# An antibody Fv against the helix and loop surface of a glutaredoxin

A methionine sits in a loop near the middle of this site, between a helix rich in charged side chains and a short stretch of strand. It belongs to the target, a glutaredoxin from Natranaerobius, and the binder was an antibody Fv. All structures and binding effects described here were predicted by computation, and none is an experimental finding.

Target sequence: MSEKVELFTTPTCPACKQVKSYLEEQGVDYVEHDISQDDEARKRMAEETGQMVVPIAKIGDDYIVGFDKEEYDRLLQL

Starting Fv: VH: EVQLQQSGAELVKPGASVKLSCTASGFTFTDYLMHWVKQRPEQGLEWIGRIIPFAGSTKYDPKFQGKATITADTSSNAAYLQLSSLTSEDTAVYFCARFEFALDYWGQGTLVTVSS VL: DIVLTQSPASLAVSLGQRATISCRASESVAAFGNENLHWYQQKPGQPPKLLIYRASNLESGIPTRFSGSGSRTDFTLTINPVEADDVATYYCQQTAGASWAFGGGTKLEIK

A model of the two together, with the target as the first chain:
Amino acid sequence: MSEKVELFTTPTCPACKQVKSYLEEQGVDYVEHDISQDDEARKRMAEETGQMVVPIAKIGDDYIVGFDKEEYDRLLQL
Amino acid sequence: EVQLQQSGAELVKPGASVKLSCTASGFTFTDYLMHWVKQRPEQGLEWIGRIIPFAGSTKYDPKFQGKATITADTSSNAAYLQLSSLTSEDTAVYFCARFEFALDYWGQGTLVTVSS
Amino acid sequence: DIVLTQSPASLAVSLGQRATISCRASESVAAFGNENLHWYQQKPGQPPKLLIYRASNLESGIPTRFSGSGSRTDFTLTINPVEADDVATYYCQQTAGASWAFGGGTKLEIK
């Protein structure tokens, strides 16, 4: 069973586009939360990470802030 | 220009309470977290806690649970620190600071002096 | 709780030379895919000023003679070359733990 992936983004975030492109290229399914429109996702992201800057991914119980390909590969076993 | 303007110095008696303010300008207040930091003379910096202004959610260092209460008013772009049951250990400069990747902008500090 | 230990407590360096300040964490500050260790400069009567965030990223407007390195538990702030304007106290901070903490500070002086 693959880990559940949630991705927190905004429409104008270049690094968010990089993460989405990478996950799609690898065939990884994810749920995207646009924090500019979704206040509950924005609140949860901020409370759980202490961060307001996207992209942020939740993979299982772990978070990644920013796009670090090596960290994505590690947590997704790519 | 990003600014965090703090309220003026306080001289207070032991056992009293005080409420300090930190007013933000030059950025969208609800897009950032606000933190409070204590600095006693010669004892360095202590993190008190933070607030997420758009949600009102707070988090505190255990040493300040029951001592400090952090609030925010998004209509006035201000964060507040209330200190209760003041003792001489509370004599310090108190800073507010904005968090992005780290504490990138700081207020000028407010001196609280607790004297008997 | 992640405790930070800075060394040395004070340091005297000649103008034009290199200053090296160490910060050691009791537990790894690696979290969220980042090294959550930051460096600040503080001069008397002033608030702290951010120099380096996430171990090695230079804050905008900070001279390139400041640099940071390290990972997990061992971190270094380097000032090279030291200038007169660098007389200050330097603090590390971690933002990885449930509660955040600063190191005890390092006073830099010109000898």
């Amino acid at each position: 069973m693959s880990e559940k992936v949630e991705l927190f983004t905004t429409p104008t975030c270049p690094a968010c586009k990089q993460v989405k492109s990478y996950l799609e290229e690898q065939g990884v399914d994810y749920v995207e939360h646009d924090i500019s429109q979704d206040d509950e996702a924005r609140k949860r992201m901020a409370e759980e990470t202490g961060q307001m800057v996207v992209p942020i991914a939740k993979i299982g119980d772990d978070y990644i802030v920013g796009f670090d390909k090596e960290e994505y590969d590690r947590l997704l076993q790519l | 220009e990003v600014q965090l303007q703090q309220s003026g110095a306080e001289l207070v008696k032991p056992g009293a309470s005080v409420k300090l303010s930190c007013t933000a300008s030059g950025f969208t207040f609800t897009d950032y977290l606000m933190h409070w930091v204590k600095q006693r003379p010669e004892q360095g910096l202590e993190w008190i806690g933070r607030i997420i202004p758009f949600a009102g959610s707070t988090k505190y260092d255990p040493k300040f649970q029951g001592k400090a209460t952090i609030t925010a008013d998004t209509s006035s772009n201000a964060a507040y620190l209330q200190l209760s049951s003041l003792t001489s250990e509370d004599t310090a400069v108190y800073f507010c600071a904005r968090f992005e990747f780290a504490l990138d902008y700081w207020g000028q500090g407010t001196l609280v002096t607790v004297s008997s | 709780d992640i405790v930070l230990t800075q060394s040395p407590a004070s340091l005297a360096v000649s103008l034009g030379q290199r200053a090296t300040i160490s910060c050691r964490a009791s537990e790894s500050v690696a979290a969220f895919g980042n090294e959550n260790l930051h460096w600040y400069q503080q001069k008397p009567g002033q608030p702290p000023k951010l120099l380096i965030y996430r171990a090695s990223n230079l804050e905008s407007g900070i001279p390139t003679r400041f640099s940071g390195s390290g990972s997990r538990t061992d971190f270094t702030l380097t000032i090279n070359p030291v200038e007169a304007d660098d007389v200050a106290t330097y603090y590390c901070q971690q933002t990885a733990g449930a509660s955040w903490a600063f190191g005890g500070g390092t006073k830099l002086e010109i000898k």

Numbering is sequential along each chain, with no antibody scheme applied. Binder residues are marked heavy-chain or light-chain, and all others belong to the target.

In the starting model, heavy-chain CDR-H1 and CDR-H2 covered the helix carrying R42, K43, A46 and E47. CDR-H1 and CDR-H3 met the loop from G50 to V53, which holds the methionine, M52, while light-chain CDR-L1 reached strand residues Y63 and V65. Each candidate carried one mutation and was compared with the template, the best design up to that point.

## CDR-H2 and the charged helix

When heavy-chain A55F was introduced, the predicted complex was far weaker. The alanine had rested against K43, and with phenylalanine the Fv could not be placed reliably on the target. A methyl group can tuck against the aliphatic stem of a lysine, whereas a ring probably needed more room than the helix allowed.

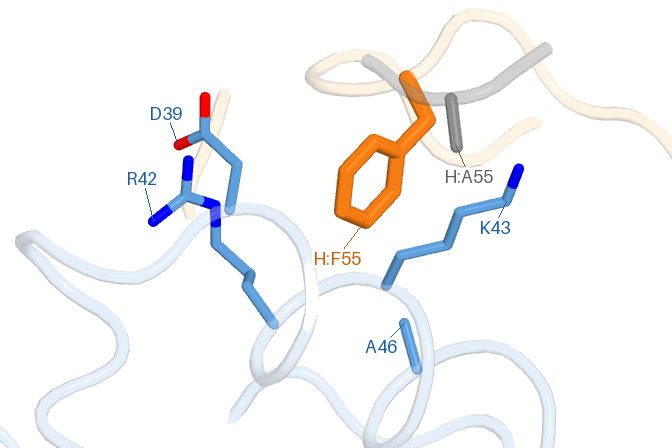
Heavy-chain A55F near D39, R42, K43 and A46, with the old side chain gray, the new one orange and target residues blue. These views use one predicted model apiece and draw its polar contacts as dashes; the text follows the consensus of the predictions, so the two can differ.

With heavy-chain S57A, predicted affinity fell sharply. The serine had touched E47 and hydrogen-bonded to it, and the alanine candidate had no dependable binding pose. Since the mutation removed only a hydroxyl, the bond to the carboxylate was probably an important anchor.

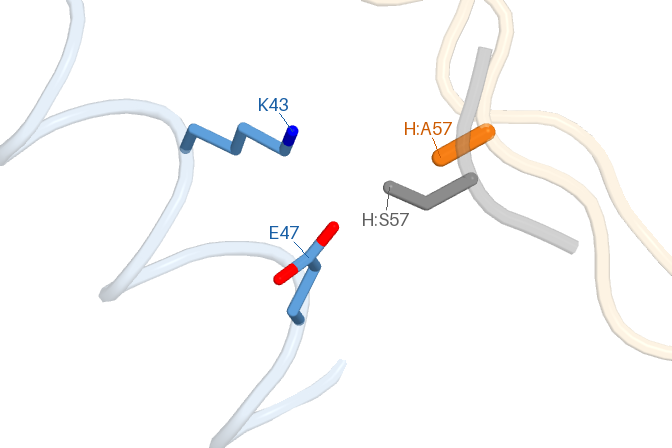
Heavy-chain S57A with target K43 and E47.

In simulations, heavy-chain I52P bound far less favorably than the template. The isoleucine had lain across A46 and E47, but the model could not settle on an arrangement for the proline candidate. Proline has a shorter reach and constrains the backbone, so it may have both given up that packing and distorted CDR-H2.

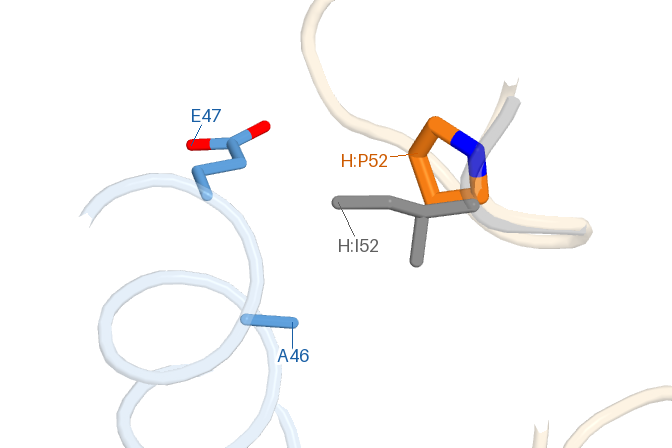
Heavy-chain I52P, overlaid on the template's pose, beside A46 and E47.

## The loop around M52

Heavy-chain F99G was predicted to bind much less strongly than the template. This CDR-H3 ring had leaned on Q51, and no convincing complex emerged without it. Glycine presumably left a gap over the glutamine and may also have loosened the antibody loop.

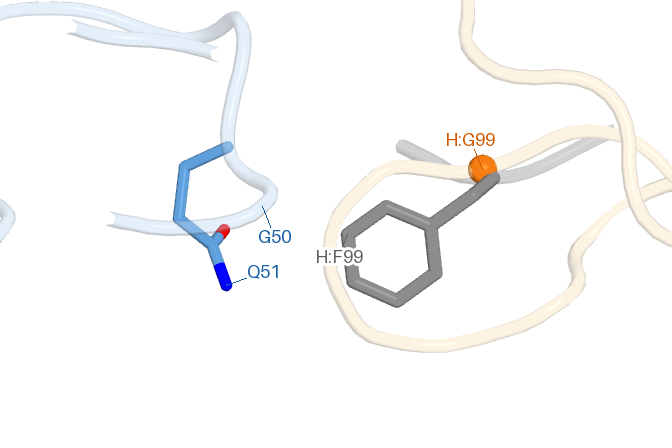
Heavy-chain F99G, superimposed on the template's pose, with G50 and Q51.

The predicted effect of heavy-chain L33I was an improvement. Leucine in this CDR-H1 position had contacted G50 and M52; isoleucine kept both and also reached Q51. The two side chains are similar in size and hydrophobicity, so branching closer to the backbone probably made a better fit to the loop, where G50 has no side chain to hold a neighbor away. This candidate became the template.

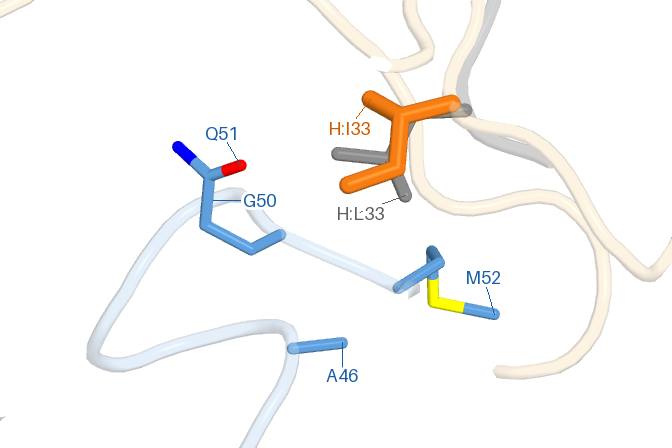
Heavy-chain L33I among A46, G50, Q51 and M52.

## The light-chain edge and the heavy-chain aromatics

Light-chain G33K left predicted affinity severely compromised. The CDR-L1 glycine had only grazed Y63, D68 and E71. Lysine formed a salt bridge with D62 but also came near the positive charge of R74, and the neighboring light-chain F32 lost its backbone hydrogen bond to V65. The new ion pair apparently did not make up for the repulsion and the disturbed backbone pairing.

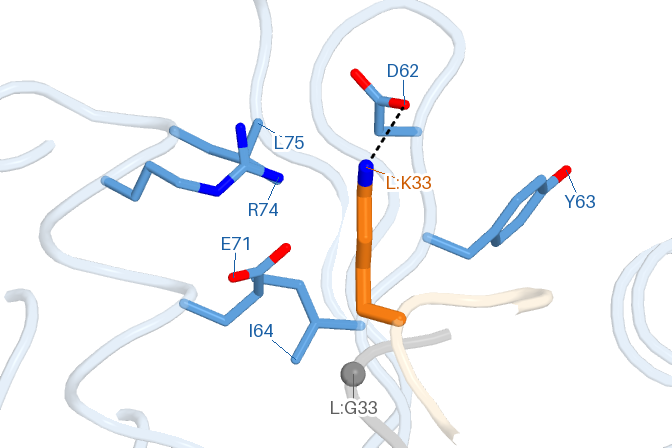
Light-chain G33K with D62, Y63, I64, E71, R74 and L75.

When heavy-chain Y32F was introduced, the modelled complex was about as tight as before. Both rings made only glancing contact with M52, which suggests that the hydroxyl contributed little to the interface. The template kept its tyrosine.

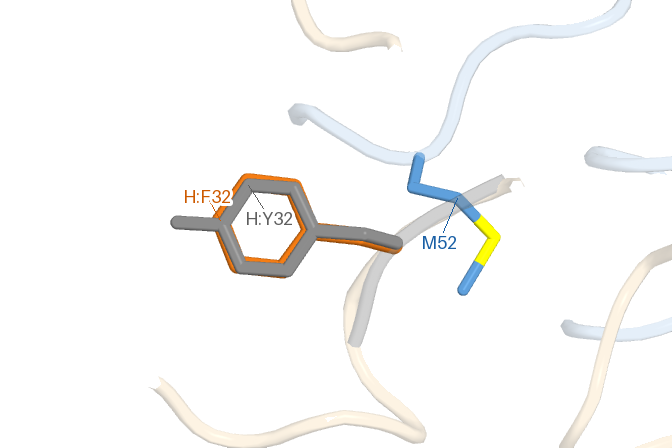
Heavy-chain Y32F next to target M52.

With heavy-chain F54Y, computed affinity dropped steeply. In the starting model this CDR-H2 phenylalanine had nestled among R42, K43 and M52, and the tyrosine candidate gave no trustworthy pose. The added hydroxyl may have lacked room or a polar partner among those long side chains, although without a reliable structure the cause stayed uncertain.

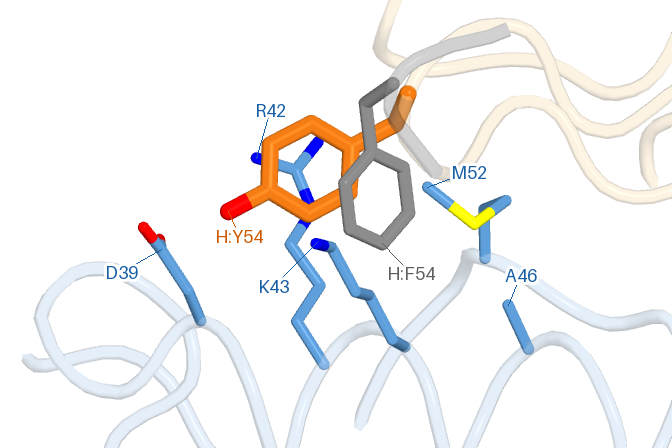
Heavy-chain F54Y among D39, R42, K43, A46 and M52.

Simulations had light-chain G33E binding far less favorably than the template. Where glycine had hardly met the target, glutamate touched I64 and E71 and formed a salt bridge with R74, at the price of lying near the negative charge of E71. The backbone bond from light-chain F32 to V65 was lost again. Either charge thus found both a partner and a repelling neighbor on this mixed patch, and both seemed to displace CDR-L1.

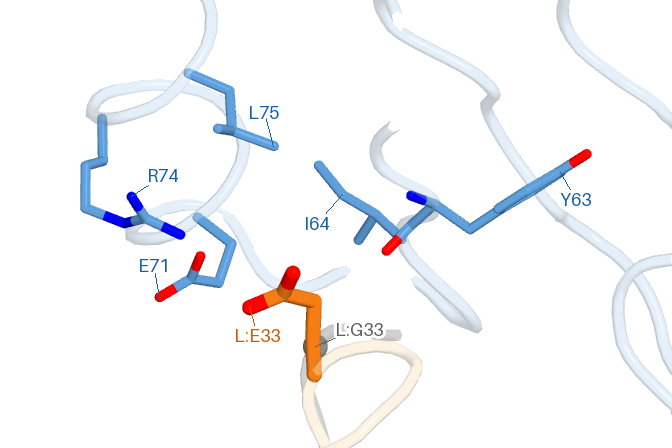
Light-chain G33E with Y63, I64, E71, R74 and L75.

## The helix and the strand

Heavy-chain S57D was expected to bind much more weakly than the template. Aspartate gained a salt bridge with K43, but replaced serine's hydrogen bond to E47 with a close approach of like charges. Farther away, heavy-chain E100 picked up contact with V53 and light-chain F32 slipped off V65, hinting at a shift of the whole Fv. Like the alanine candidate, this one pointed to a need for a hydrogen-bond donor facing E47.

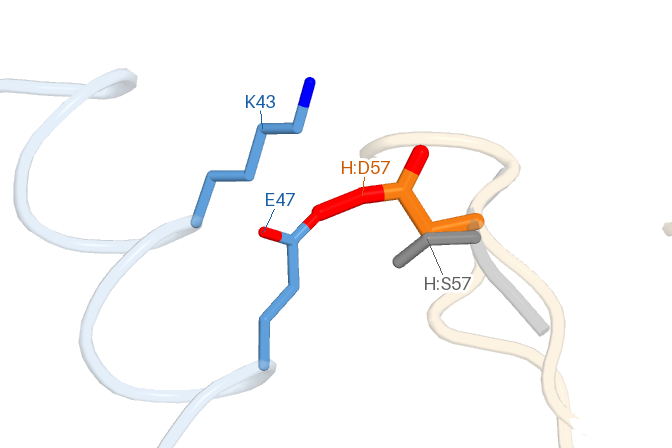
Heavy-chain S57D beside K43 and E47.

Light-chain F32M brought a predicted gain in binding. Methionine lay against T49, Y63 and V65, just as phenylalanine had, and preserved the backbone hydrogen bond to V65. The unchanged partners did not explain the gain, though a flexible hydrophobic chain may have settled between them more easily than a rigid ring. The mutation joined heavy-chain L33I in the template.

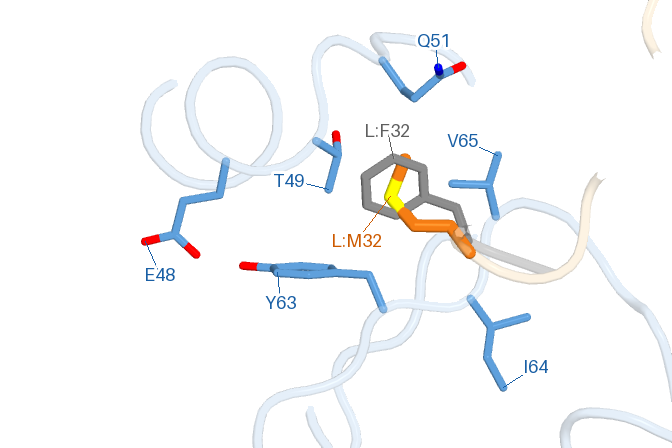
Light-chain F32M with E48, T49, Q51, Y63, I64 and V65.

Predicted affinity for heavy-chain I52F was badly compromised. Isoleucine's contact with A46 and E47 gave way to a complex that could not be modelled with confidence. Phenylalanine is also hydrophobic, so its bulk and flat shape were the likelier problem. Taken with the proline result, this suggested a closely fitted space that suited a branched aliphatic side chain.

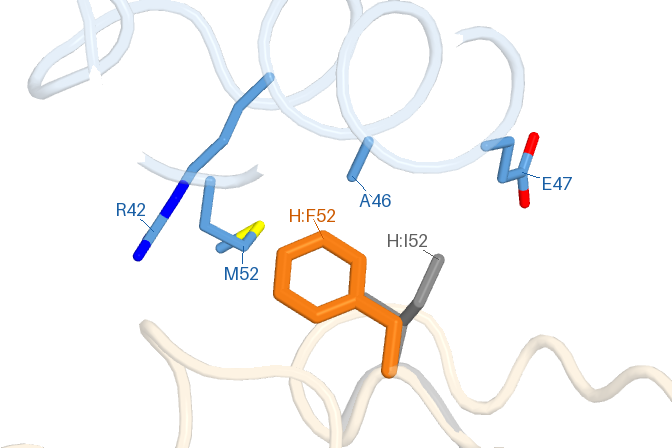
Heavy-chain I52F, overlaid on the template's pose, with R42, A46, E47 and M52.

When heavy-chain A55P was introduced, the predicted complex weakened greatly. Proline still touched K43, as alanine had, but R42 lost both its hydrogen bond with the heavy-chain T30 backbone and its salt bridge with heavy-chain D31. The constrained ring may have changed how CDR-H2, and with it CDR-H1, sat on the helix. Both replacements for this alanine were larger, consistent with little spare room there.

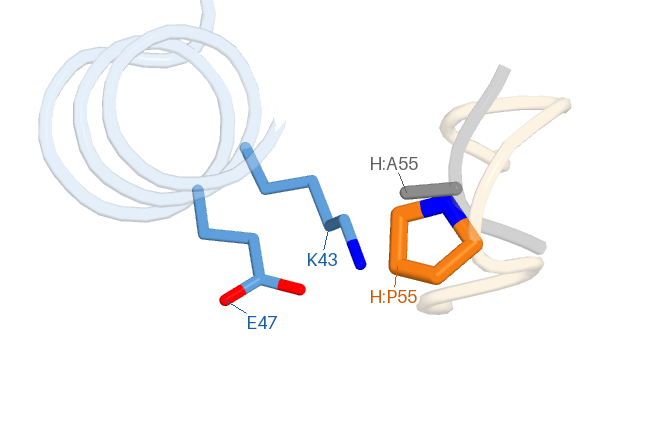
Heavy-chain A55P near K43 and E47.

## Around E71 and Q51

With light-chain G33W, predicted affinity fell, though less steeply than it had for the charged replacements on the earlier template. Glycine had just brushed D68 and E71, whereas tryptophan lay against I64, E71 and R74 and hydrogen-bonded to E71. These added contacts did not account for a decline. One inference fitting lysine, glutamate and tryptophan alike is that CDR-L1 depended on glycine's small size or backbone freedom.

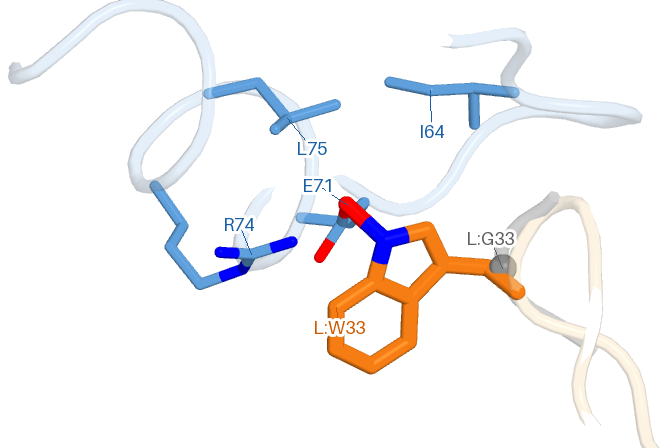
Light-chain G33W with I64, E71, R74 and L75.

In simulations, heavy-chain F99Y bound about as favorably as the template. Tyrosine kept phenylalanine's packing against Q51 and added a hydrogen bond to it, whose benefit may have been offset by the cost of taking polar groups out of water. Set beside the glycine result, this suggested that the ring was what mattered. The template retained phenylalanine.

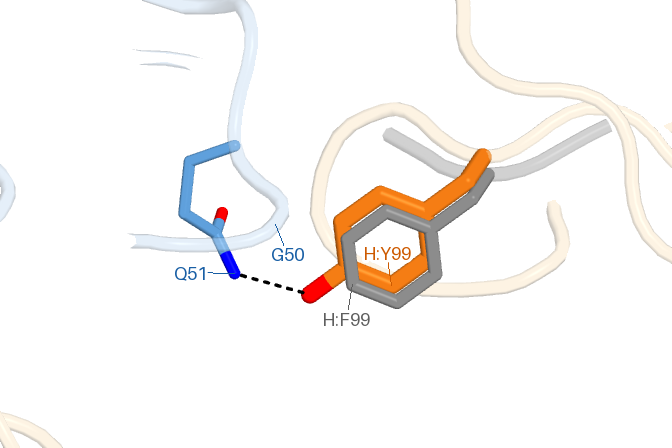
Heavy-chain F99Y beside G50 and Q51.

## The resulting interface

The best design combined heavy-chain L33I with light-chain F32M. It was predicted to bind far better than the starting Fv, and its interface was modelled with confidence.

Final Fv: VH: EVQLQQSGAELVKPGASVKLSCTASGFTFTDYIMHWVKQRPEQGLEWIGRIIPFAGSTKYDPKFQGKATITADTSSNAAYLQLSSLTSEDTAVYFCARFEFALDYWGQGTLVTVSS VL: DIVLTQSPASLAVSLGQRATISCRASESVAAMGNENLHWYQQKPGQPPKLLIYRASNLESGIPTRFSGSGSRTDFTLTINPVEADDVATYYCQQTAGASWAFGGGTKLEIK

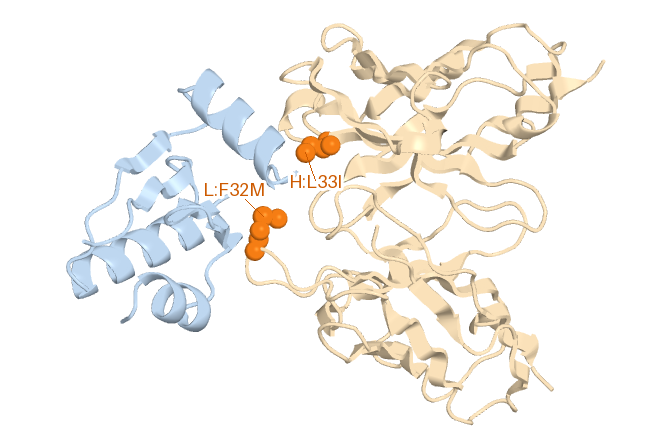
The whole final complex, with the target pale blue, the binder pale orange and the side chains that differ from the start as orange spheres.

In this model, heavy-chain I33 contacted G50 and M52 but no longer Q51, so that extra contact was an uncertain explanation for its benefit. Heavy-chain F54 lay against D39, R42 and K43, and heavy-chain F101 covered V53. Light-chain N34 hydrogen-bonded to the V65 backbone, and light-chain R54 to Q51.

## What this target wants from a binder

Along the helix, the predictions favored a closely fitted heavy-chain CDR-H2: isoleucine at 52 over A46 and E47, phenylalanine at 54 against R42 and K43, alanine at 55, and serine at 57 donating a hydrogen bond to E47. Heavy-chain T30 and D31 held R42, although neither was mutated directly.

Over the M52 loop, they favored isoleucine at heavy-chain 33 and an aromatic ring, with or without a hydroxyl, at heavy-chain 99 against Q51. At the strand, they favored methionine at light-chain 32, with its backbone paired to V65, followed by glycine at light-chain 33.

The predictions argued against added bulk or proline at the CDR-H2 positions tested, against removing the heavy-chain S57 hydroxyl or the heavy-chain F99 ring, and against charged or large side chains at light-chain 33. New salt bridges did not pay when they came with a like charge nearby and the loss of existing contacts. The predicted gains came from modest changes of shape in hydrophobic side chains that already touched the target.